A minibinder for the EIIB domain of a beta-glucoside PTS component

The target is the EIIB type-1 domain of the Bacillus subtilis PTS system beta-glucoside-specific EIIBCA component: MDYDKLSKDILQLVGGEENVQRVIHCMTRLRFNLHDNAKADRSQLEQLPGVMGTNISGEQFQIIIGNDVPKVYQAIVRHSNLSDEK

The starting design is a 92-residue minibinder: SPYKQVGNVDLKSLSEEAMNELRREFGKIGALVLIDPMPNGVPVAIVVPKGDKEKARKAIKALFDIVVKYGALSKEEARRLADEIWRKYKAQ

Computed backbone of the complex, before any changes:
């Protein structure tokens, strides 16, 4: 799995880094607070090789990755100015 | 991904025994159950190979049978959610 490519594709498809207020992860999901959920392209996200699905819970935009989610999260932090929130 | 989410349910709680039974049963089906315990609840997603409607049907039934068995949902709410998930899945 090319986590660097996947992370760049995810950032683009959630509306760009400028659309991301915050990103964290749980055991299997990336969890985004986005400025505008409508900018996220859910159909294209779900076609990515490392993405199993997307959900919106309350205002939180979620991407289901599975057990590799920590590696995808760290790649997102590497390719952005977003803070690593542990 | 060769897998596709069939359904997602946000449970208030889920016992370790229930989680273990879900993992065992989904292993038998050949489906994935993704359980994310959080301080405020337990999201659960079910994922099957793309286009595998039989595994999707089995996964939905197994999820809701087990969460009712362990008291994480009432029988009535489980029936409603299972029907909704199946209806949405078939519409794709």
């Amino acid at each position: 799995m090319d986590y660097d490519k996947l992370s760049k594709d995810i950032l683009q498809l959630v509306g760009g880094e400028e659309n991301v207020q915050r990103v964290i992860h749980c055991m299997t999901r990336l969890r985004f607070n986005l400025h505008d959920n409508a900018k996220a392209d859910r159909s294209q996200l779900e076609q990515l090789p490392g993405v199993m699905g997307t959900n919106i819970s309350g205002e939180q935009f979620q991407i289901i990755i599975g057990n590799d989610v920590p590696k995808v999260y760290q790649a997102i932090v590497r390719h952005s100015n977003l803070s690593d929130e542990k | 991904s060769p897998y596709k989410q069939v359904g997602n349910v946000d449970l208030k709680s889920l016992s370790e025994e229930a989680m273990n039974e879900l993992r065992r049963e989904f292993g038998k089906i050949g489906a994935l159950v993704l359980i994310d315990p959080m301080p405020n609840g337990v999201p659960v997603a079910i994922v099957v190979p793309k286009g595998d409607k039989e595994k999707a049907r089995k996964a939905i039934k197994a999820l809701f049978d087990i969460v009712v068995k362990y008291g994480a949902l009432s029988k009535e709410e489980a029936r409603r959610l299972a029907d909704e998930i199946w209806r949405k899945y078939k519409a794709q």

The site spans the target's Cys26–Thr28 loop, the neighboring Arg29 and Arg31, and strands bearing Met52, Asn55 and Ile64. The binder meets it with three strands and its N-terminus. All structures and binding outcomes here are computed predictions, not measurements. Each candidate is made from, and compared with, the best design so far, called the baseline.

1. The first candidate changes binder Ser1 to Tyr, Ile35 to Trp and Met38 to Tyr. Ser1 shares a backbone hydrogen bond with target Leu48, Ile35 grazes target Met27, and Met38 rests on target Cys26 and Arg31. According to the prediction, the candidate binds worse than the baseline. Tyr1 trades its hydrogen bond for contact with target Pro49, Gly50 and Met52, Trp35 stays peripheral, and Tyr38 meets target Ile24 and Arg31. No single replacement can be blamed.

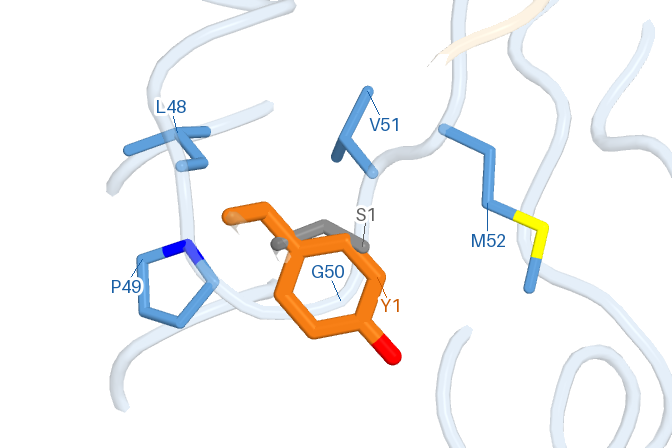
Ser1 to Tyr beside target Leu48 through Met52, with the old side chain gray, the new one orange and target residues blue. Only one of the repeated predictions is pictured each time, with dashes for its possible hydrogen bonds; the description keeps to bonds found in a majority of the models.

2. Binder Asn8, which hydrogen-bonds to target Arg29 and lies against target Asn55, changes to Ser. The replacement produces no net change in predicted binding. Ser8 loses the asparagine contact but keeps the bond to the arginine, suggesting that a small polar side chain suffices.

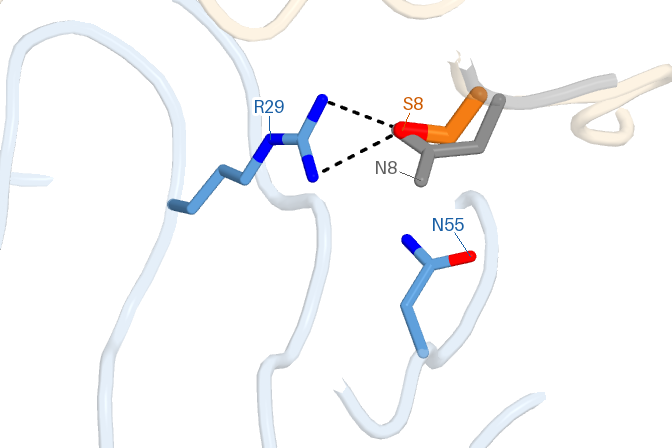
Asn8 to Ser, with target Arg29 and Asn55.

3. This candidate combines Asn8 to Gln, Asp36 to Tyr and Met38 to Trp. All three original residues contact the target's arginines, and Asp36 both pairs with target Arg29 and hydrogen-bonds to the backbone of target Met27 and Thr28. Predicted affinity decreases sharply. The binder cannot be placed reliably, perhaps because tyrosine cannot reproduce the aspartate's polar network, though the other replacements may contribute.

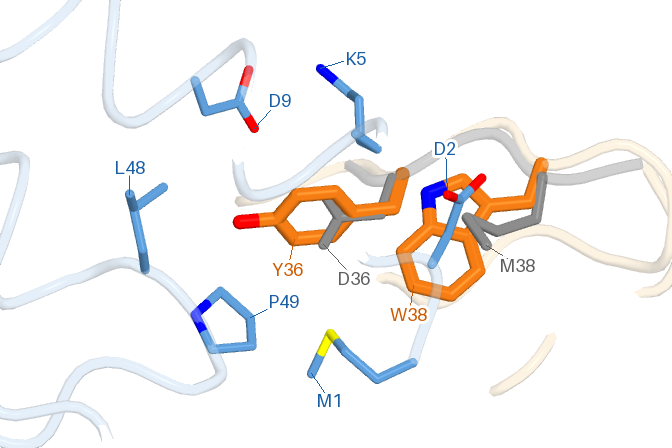
Asp36 to Tyr and Met38 to Trp, with the baseline overlaid on the candidate's pose and target Met1, Asp2, Lys5, Asp9, Leu48 and Pro49 drawn.

4. Met38 to Glu is tried alone, where the binder touches target Cys26 and Arg31. Modelled binding goes up slightly, and this becomes the baseline. Glu38 forms a salt bridge with target Arg31, which plausibly prefers a long polar neighbor to methionine.

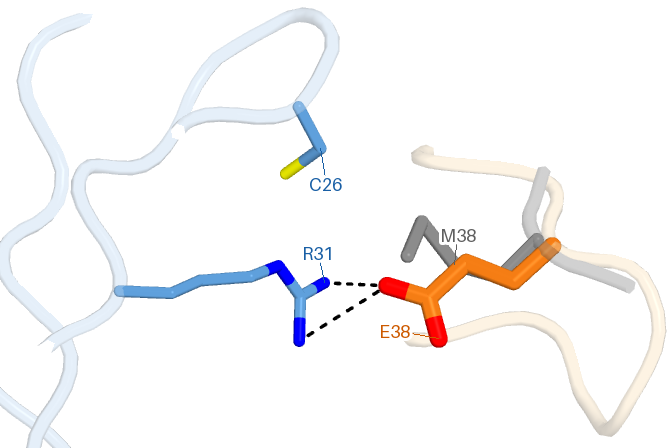
Met38 to Glu, with target Cys26 and Arg31.

5. Glu38 to Asp shortens that salt-bridging side chain, while Val44 to Tyr enlarges a binder residue that skims target Arg29. The calculations indicate that the pair disfavors complex formation. Asp38 keeps the bridge and Tyr44 remains marginal, so the contacts do not explain the loss.

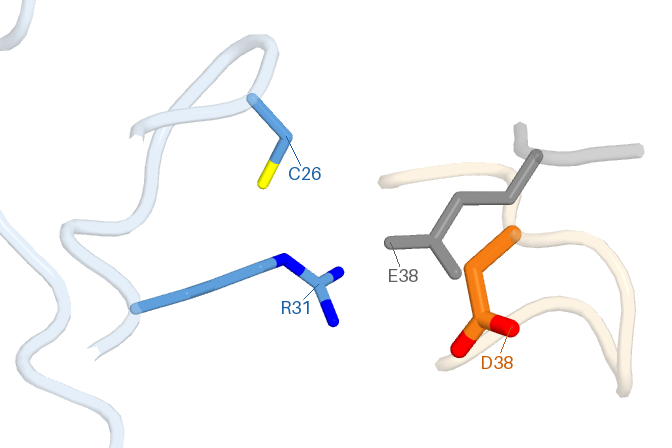
Glu38 to Asp, with target Cys26 and Arg31.

6. Gln5 to Phe joins Asn8 to Gln and Asp36 to Tyr. Binder Gln5 hydrogen-bonds to target Asn55 and, backbone to backbone, to target Met52; the other two engage target Arg29. The candidate is predicted to bind far worse than the baseline. No dependable arrangement emerges, and the two replacements shared with candidate 3 are natural suspects.

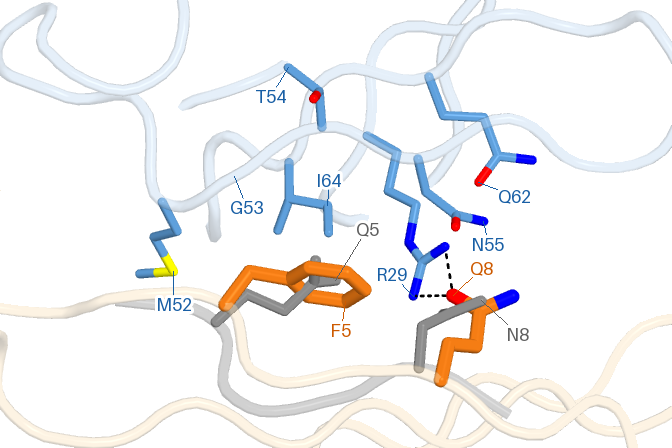
Gln5 to Phe and Asn8 to Gln, near target Arg29, Met52, Asn55 and Ile64.

7. Tyr3 to Phe alters a binder residue that brushes target Met52, and Glu38 to Gln neutralizes the partner of target Arg31. Together they produce no net change in computed binding. Phe3 stays peripheral, and Gln38 lies against the arginine without a salt bridge, suggesting that charge here matters only modestly.

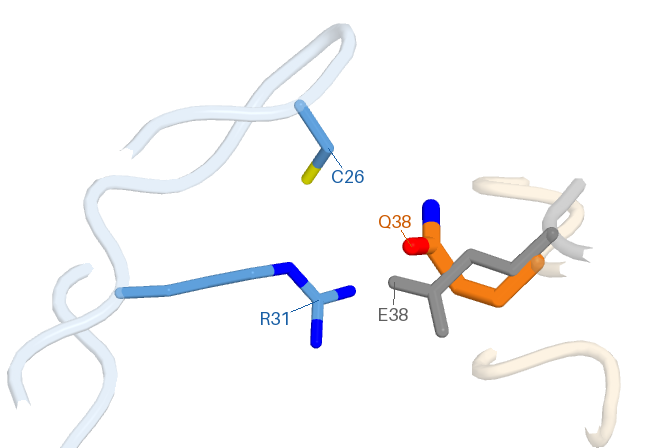
Glu38 to Gln, with target Cys26 and Arg31.

8. Gln5 to Asn shortens the binder side chain that reaches target Asn55. Predicted affinity is maintained. Asn5 gives up that hydrogen bond, touches target Ile64 and keeps the backbone bond to target Met52, so the side-chain bond appears dispensable.

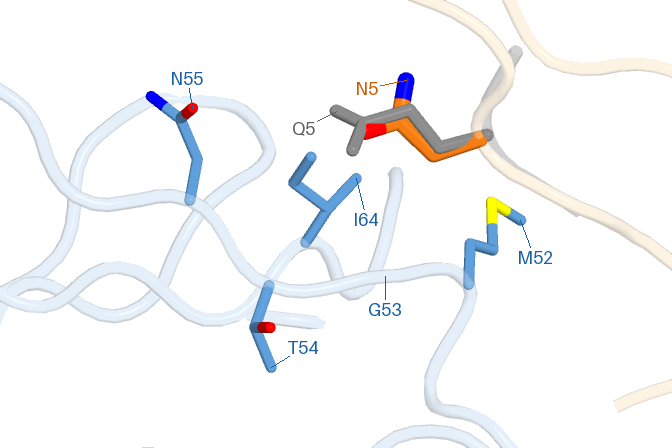
Gln5 to Asn, with target Met52 through Asn55 and Ile64.

9. Gln5 to Phe and Asn8 to Gln, both at contacts with target Asn55, now accompany Ala45 to Trp. Binder Ala45 only just reaches target Arg29 and Ile64. Modelled binding goes down steeply. The binder's placement is uncertain even with Asp36 intact, possibly because three larger side chains crowd the target's strands.

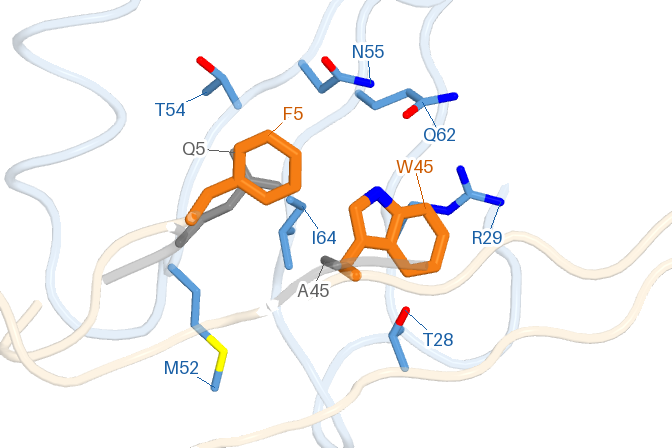
Gln5 to Phe and Ala45 to Trp, near target Arg29, Met52, Asn55 and Ile64.

10. Gln5 to Met replaces a partner of target Asn55, and Pro43 to Asp replaces a binder residue in faint contact with target Arg29 and Arg31. The calculations indicate that the pair favors complex formation, and both enter the baseline. Met5 keeps the backbone bond and meets target Ile64, while Asp43 lies against target Arg29 and forms a salt bridge with target Arg31. Charge pairing and nonpolar contact may both contribute.

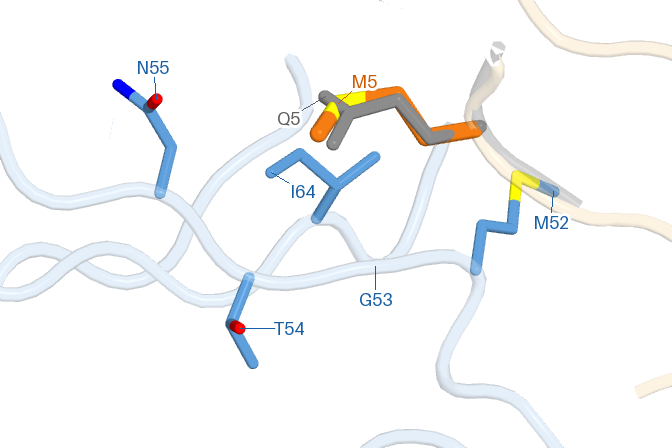
Gln5 to Met, with target Met52 through Asn55 and Ile64.

11. Asp10 to Lys changes a binder residue hydrogen-bonded to target Ser57, and Asp43 to Glu lengthens the acid beside both target arginines. The candidate is predicted to bind about as well as the baseline. Glu43 bridges both arginines and hydrogen-bonds to target Asn55 and Gln62, whereas Lys10 has no lasting partner. A gain and a loss may cancel, or neither may matter much.

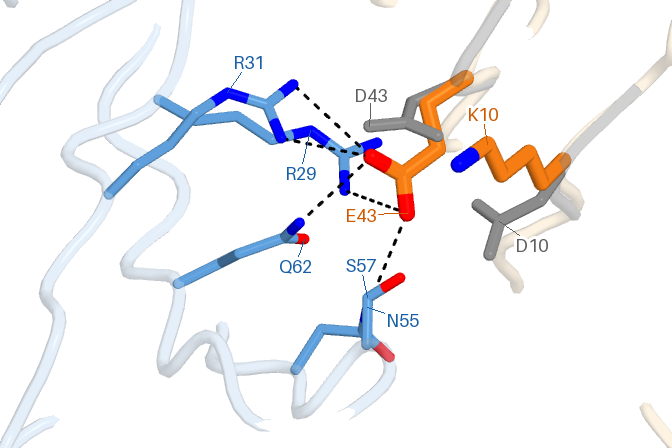
Asp43 to Glu and Asp10 to Lys, with target Arg29, Arg31, Asn55, Ser57 and Gln62.

12. Binder Leu34, which rests on target Thr28, changes to Phe. This produces no net change in predicted binding, and Leu34 stays. The ring additionally reaches target Met52, Ile64 and Gly66, but binder Val47 loses target Met52 and binder Asp36 loses its bond to target Met27, which may offset the broader contact.

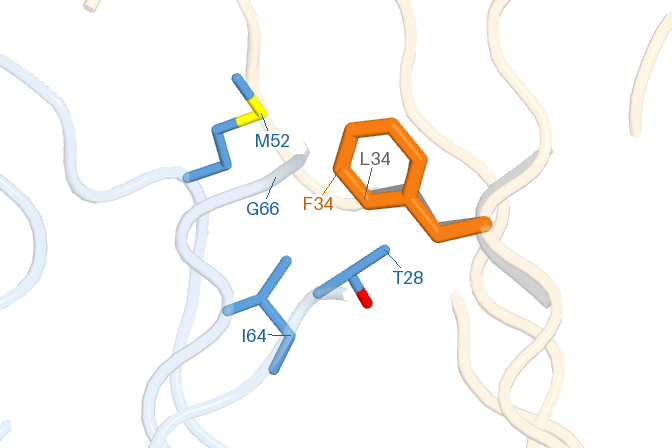
Leu34 to Phe, with target Thr28, Met52, Ile64 and Gly66.

13. Asp36 to Gln alone replaces the binder acid that engages the target's Cys26–Thr28 loop and Arg29. Computed affinity decreases greatly. Gln36 still bonds to the backbone of target Met27, but the hydrogen bonds to target Thr28 and the salt bridge disappear. A short carboxylate seems especially suited to accepting bonds from the loop while pairing with the arginine.

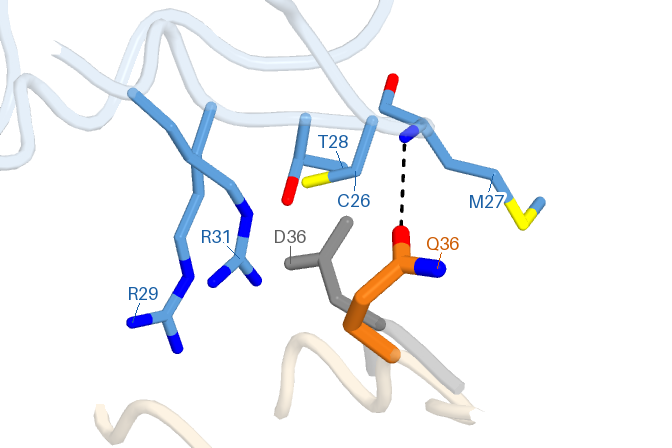
Asp36 to Gln, with target Cys26 through Arg29 and Arg31.

14. Gly27 to Glu and Lys50 to Arg, at binder positions without persistent target contact, accompany Leu34 to Phe beside target Thr28. Predicted binding goes up, and all three enter the baseline. Phe34 spreads as before, Arg50 hydrogen-bonds to the backbone of target Glu46, and Glu27 finds no steady partner. Binder Ser1 gains bonds to the backbone of target Glu46, Gln47 and Val51. Since Phe34 alone is neutral, the gain probably requires at least one companion.

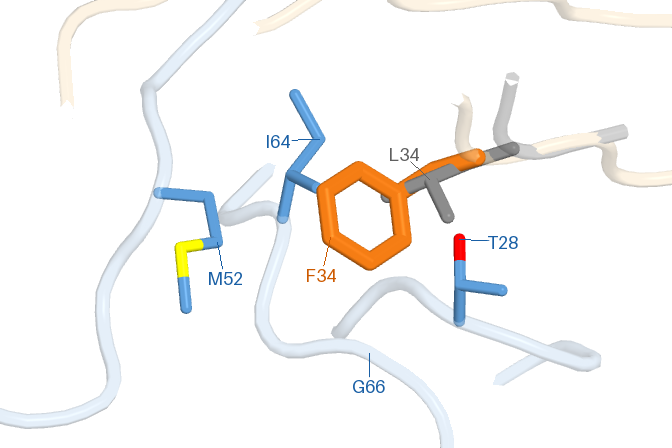
Leu34 to Phe, beside target Thr28, Met52, Ile64 and Gly66.

15. Met5 to Leu, at the backbone pairing with target Met52, joins two reversions: Phe34 to Leu over the target's Met52 and Ile64, and Asp43 to Pro beside its arginines. The calculations indicate that the set disfavors complex formation. Leu5 keeps the pairing, but Leu34 reaches only target Thr28, Pro43 makes no salt bridge, and binder Ser1 loses backbone bonds. Any of these losses could contribute.

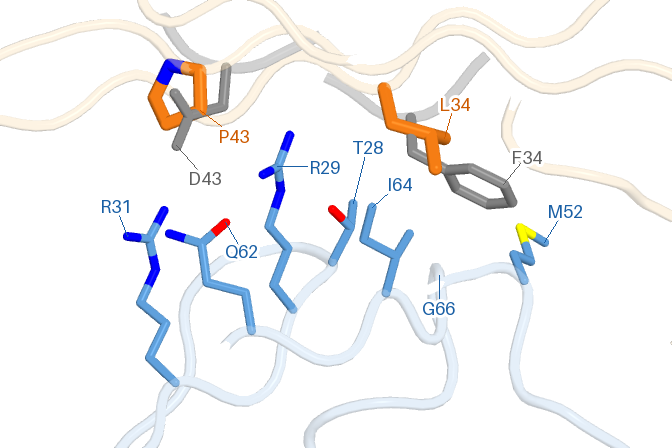
Phe34 to Leu and Asp43 to Pro, near target Thr28, Arg29, Arg31, Met52 and Ile64.

16. Asn8 to Arg replaces a hydrogen-bond partner of target Arg29, and Phe34 to Val replaces the ring against target Met52 and Ile64. According to the prediction, the candidate binds far worse than the baseline. Its geometry is too uncertain to interpret, although charge repulsion between arginines and lost nonpolar contact are both plausible.

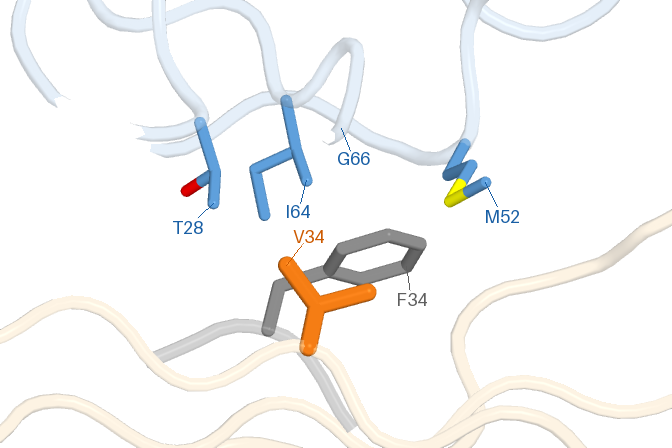
Phe34 to Val, with target Thr28, Met52, Ile64 and Gly66.

17. Met5 to Tyr and Phe34 to Leu alter two binder contacts with target Met52, and Val44 to Tyr alters a glancing one with target Arg29. They produce a large loss in predicted binding. Tyr5 lies against target Met52, Asn55 and Ile64, Leu34 keeps only target Thr28, and Tyr44 has no stable contact. Binder Ser1 again loses bonds. Tyr44 also appears in candidate 5, which casts suspicion on it without isolating it.

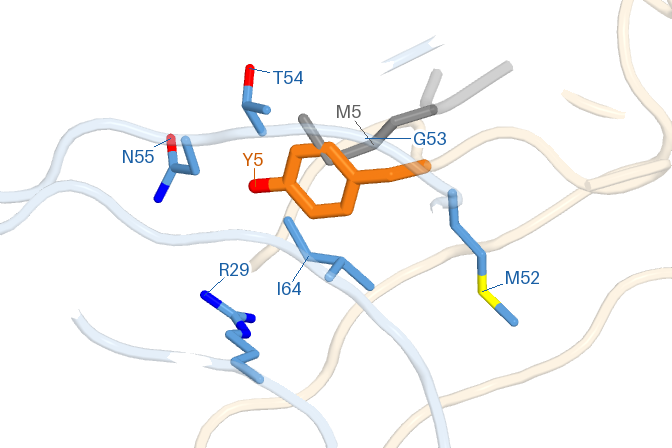
Met5 to Tyr, near target Arg29, Met52, Asn55 and Ile64.

18. Phe34 to Gln and Ala45 to Asp change two binder neighbors of target Ile64, the first in close contact and the second marginal. Modelled affinity decreases severely. No trustworthy complex results, perhaps because burying polar groups against a nonpolar patch costs them their hydration.

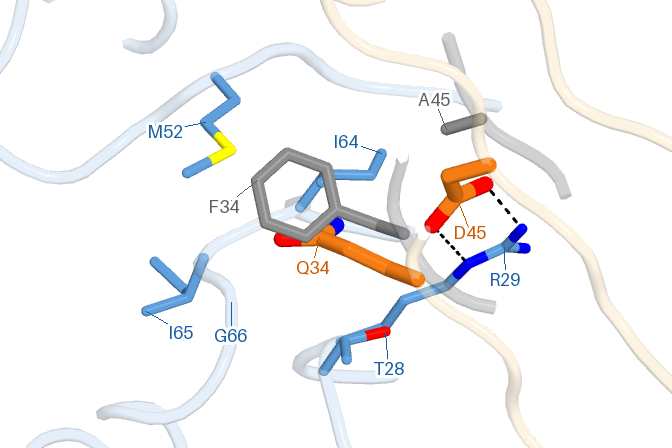
Phe34 to Gln and Ala45 to Asp, near target Thr28, Arg29, Met52 and Ile64.

19. Binder Asp43, which touches target Arg29 and pairs with target Arg31, changes to Trp. Predicted binding goes down. Trp43 rests on target Arg29 and Ile64 without a salt bridge, and binder Ser1 loses hydrogen bonds. Added bulk apparently cannot substitute for an acid here.

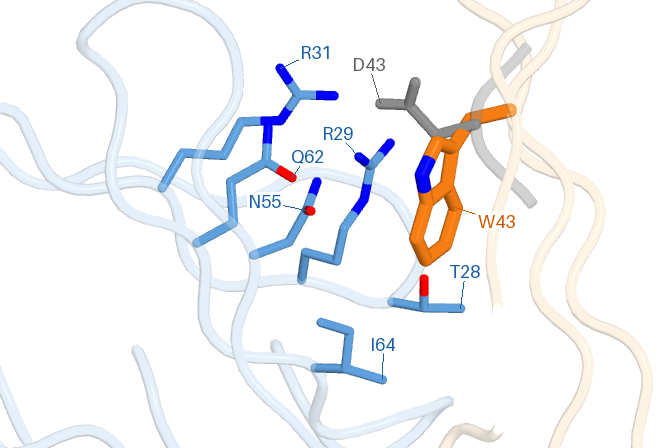
Asp43 to Trp, near target Arg29, Arg31 and Ile64.

The best design is candidate 14, predicted to bind far better than the start, with a confidently modelled interface. It carries Gln5 to Met, Gly27 to Glu, Leu34 to Phe, Met38 to Glu, Pro43 to Asp and Lys50 to Arg.

Its sequence is: SPYKMVGNVDLKSLSEEAMNELRREFEKIGALVFIDPEPNGVDVAIVVPRGDKEKARKAIKALFDIVVKYGALSKEEARRLADEIWRKYKAQ

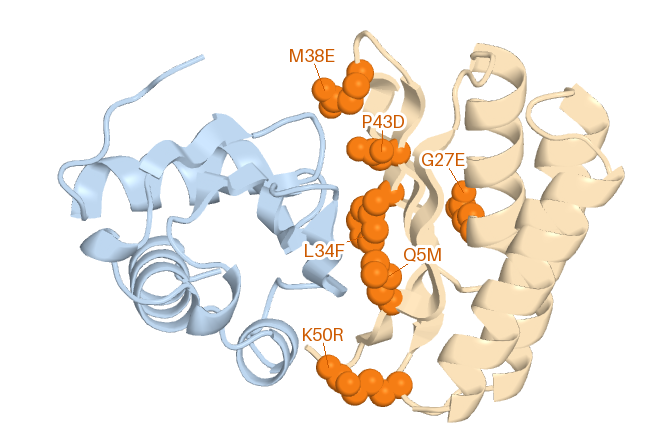
The whole final complex, with the target pale blue, the binder pale orange and side chains that differ from the start as orange spheres.

The predictions favor a binder that presents acids to the target's loop and arginines. The clearest requirement is binder Asp36, against target Cys26 through Arg29, where even glutamine is very costly. An acid at binder position 43 and, more weakly, a long polar residue such as Glu38 complement target Arg31.

Elsewhere, the favored binder has a small polar residue at position 8, backbone pairing from position 5 to target Met52, and a sizeable hydrophobic residue at 34. Phenylalanine there shows a predicted advantage only alongside Glu27 and Arg50, in a design whose Ser1 bonds to the backbone of target Glu46 through Leu48.

The predictions argue against replacing Asp36 or putting tryptophan at 43. On the weaker evidence of combined replacements, they also disfavor aromatics at binder positions 5, 38 and 44, longer side chains at 8, small or polar ones at 34, and bulk or charge at 45.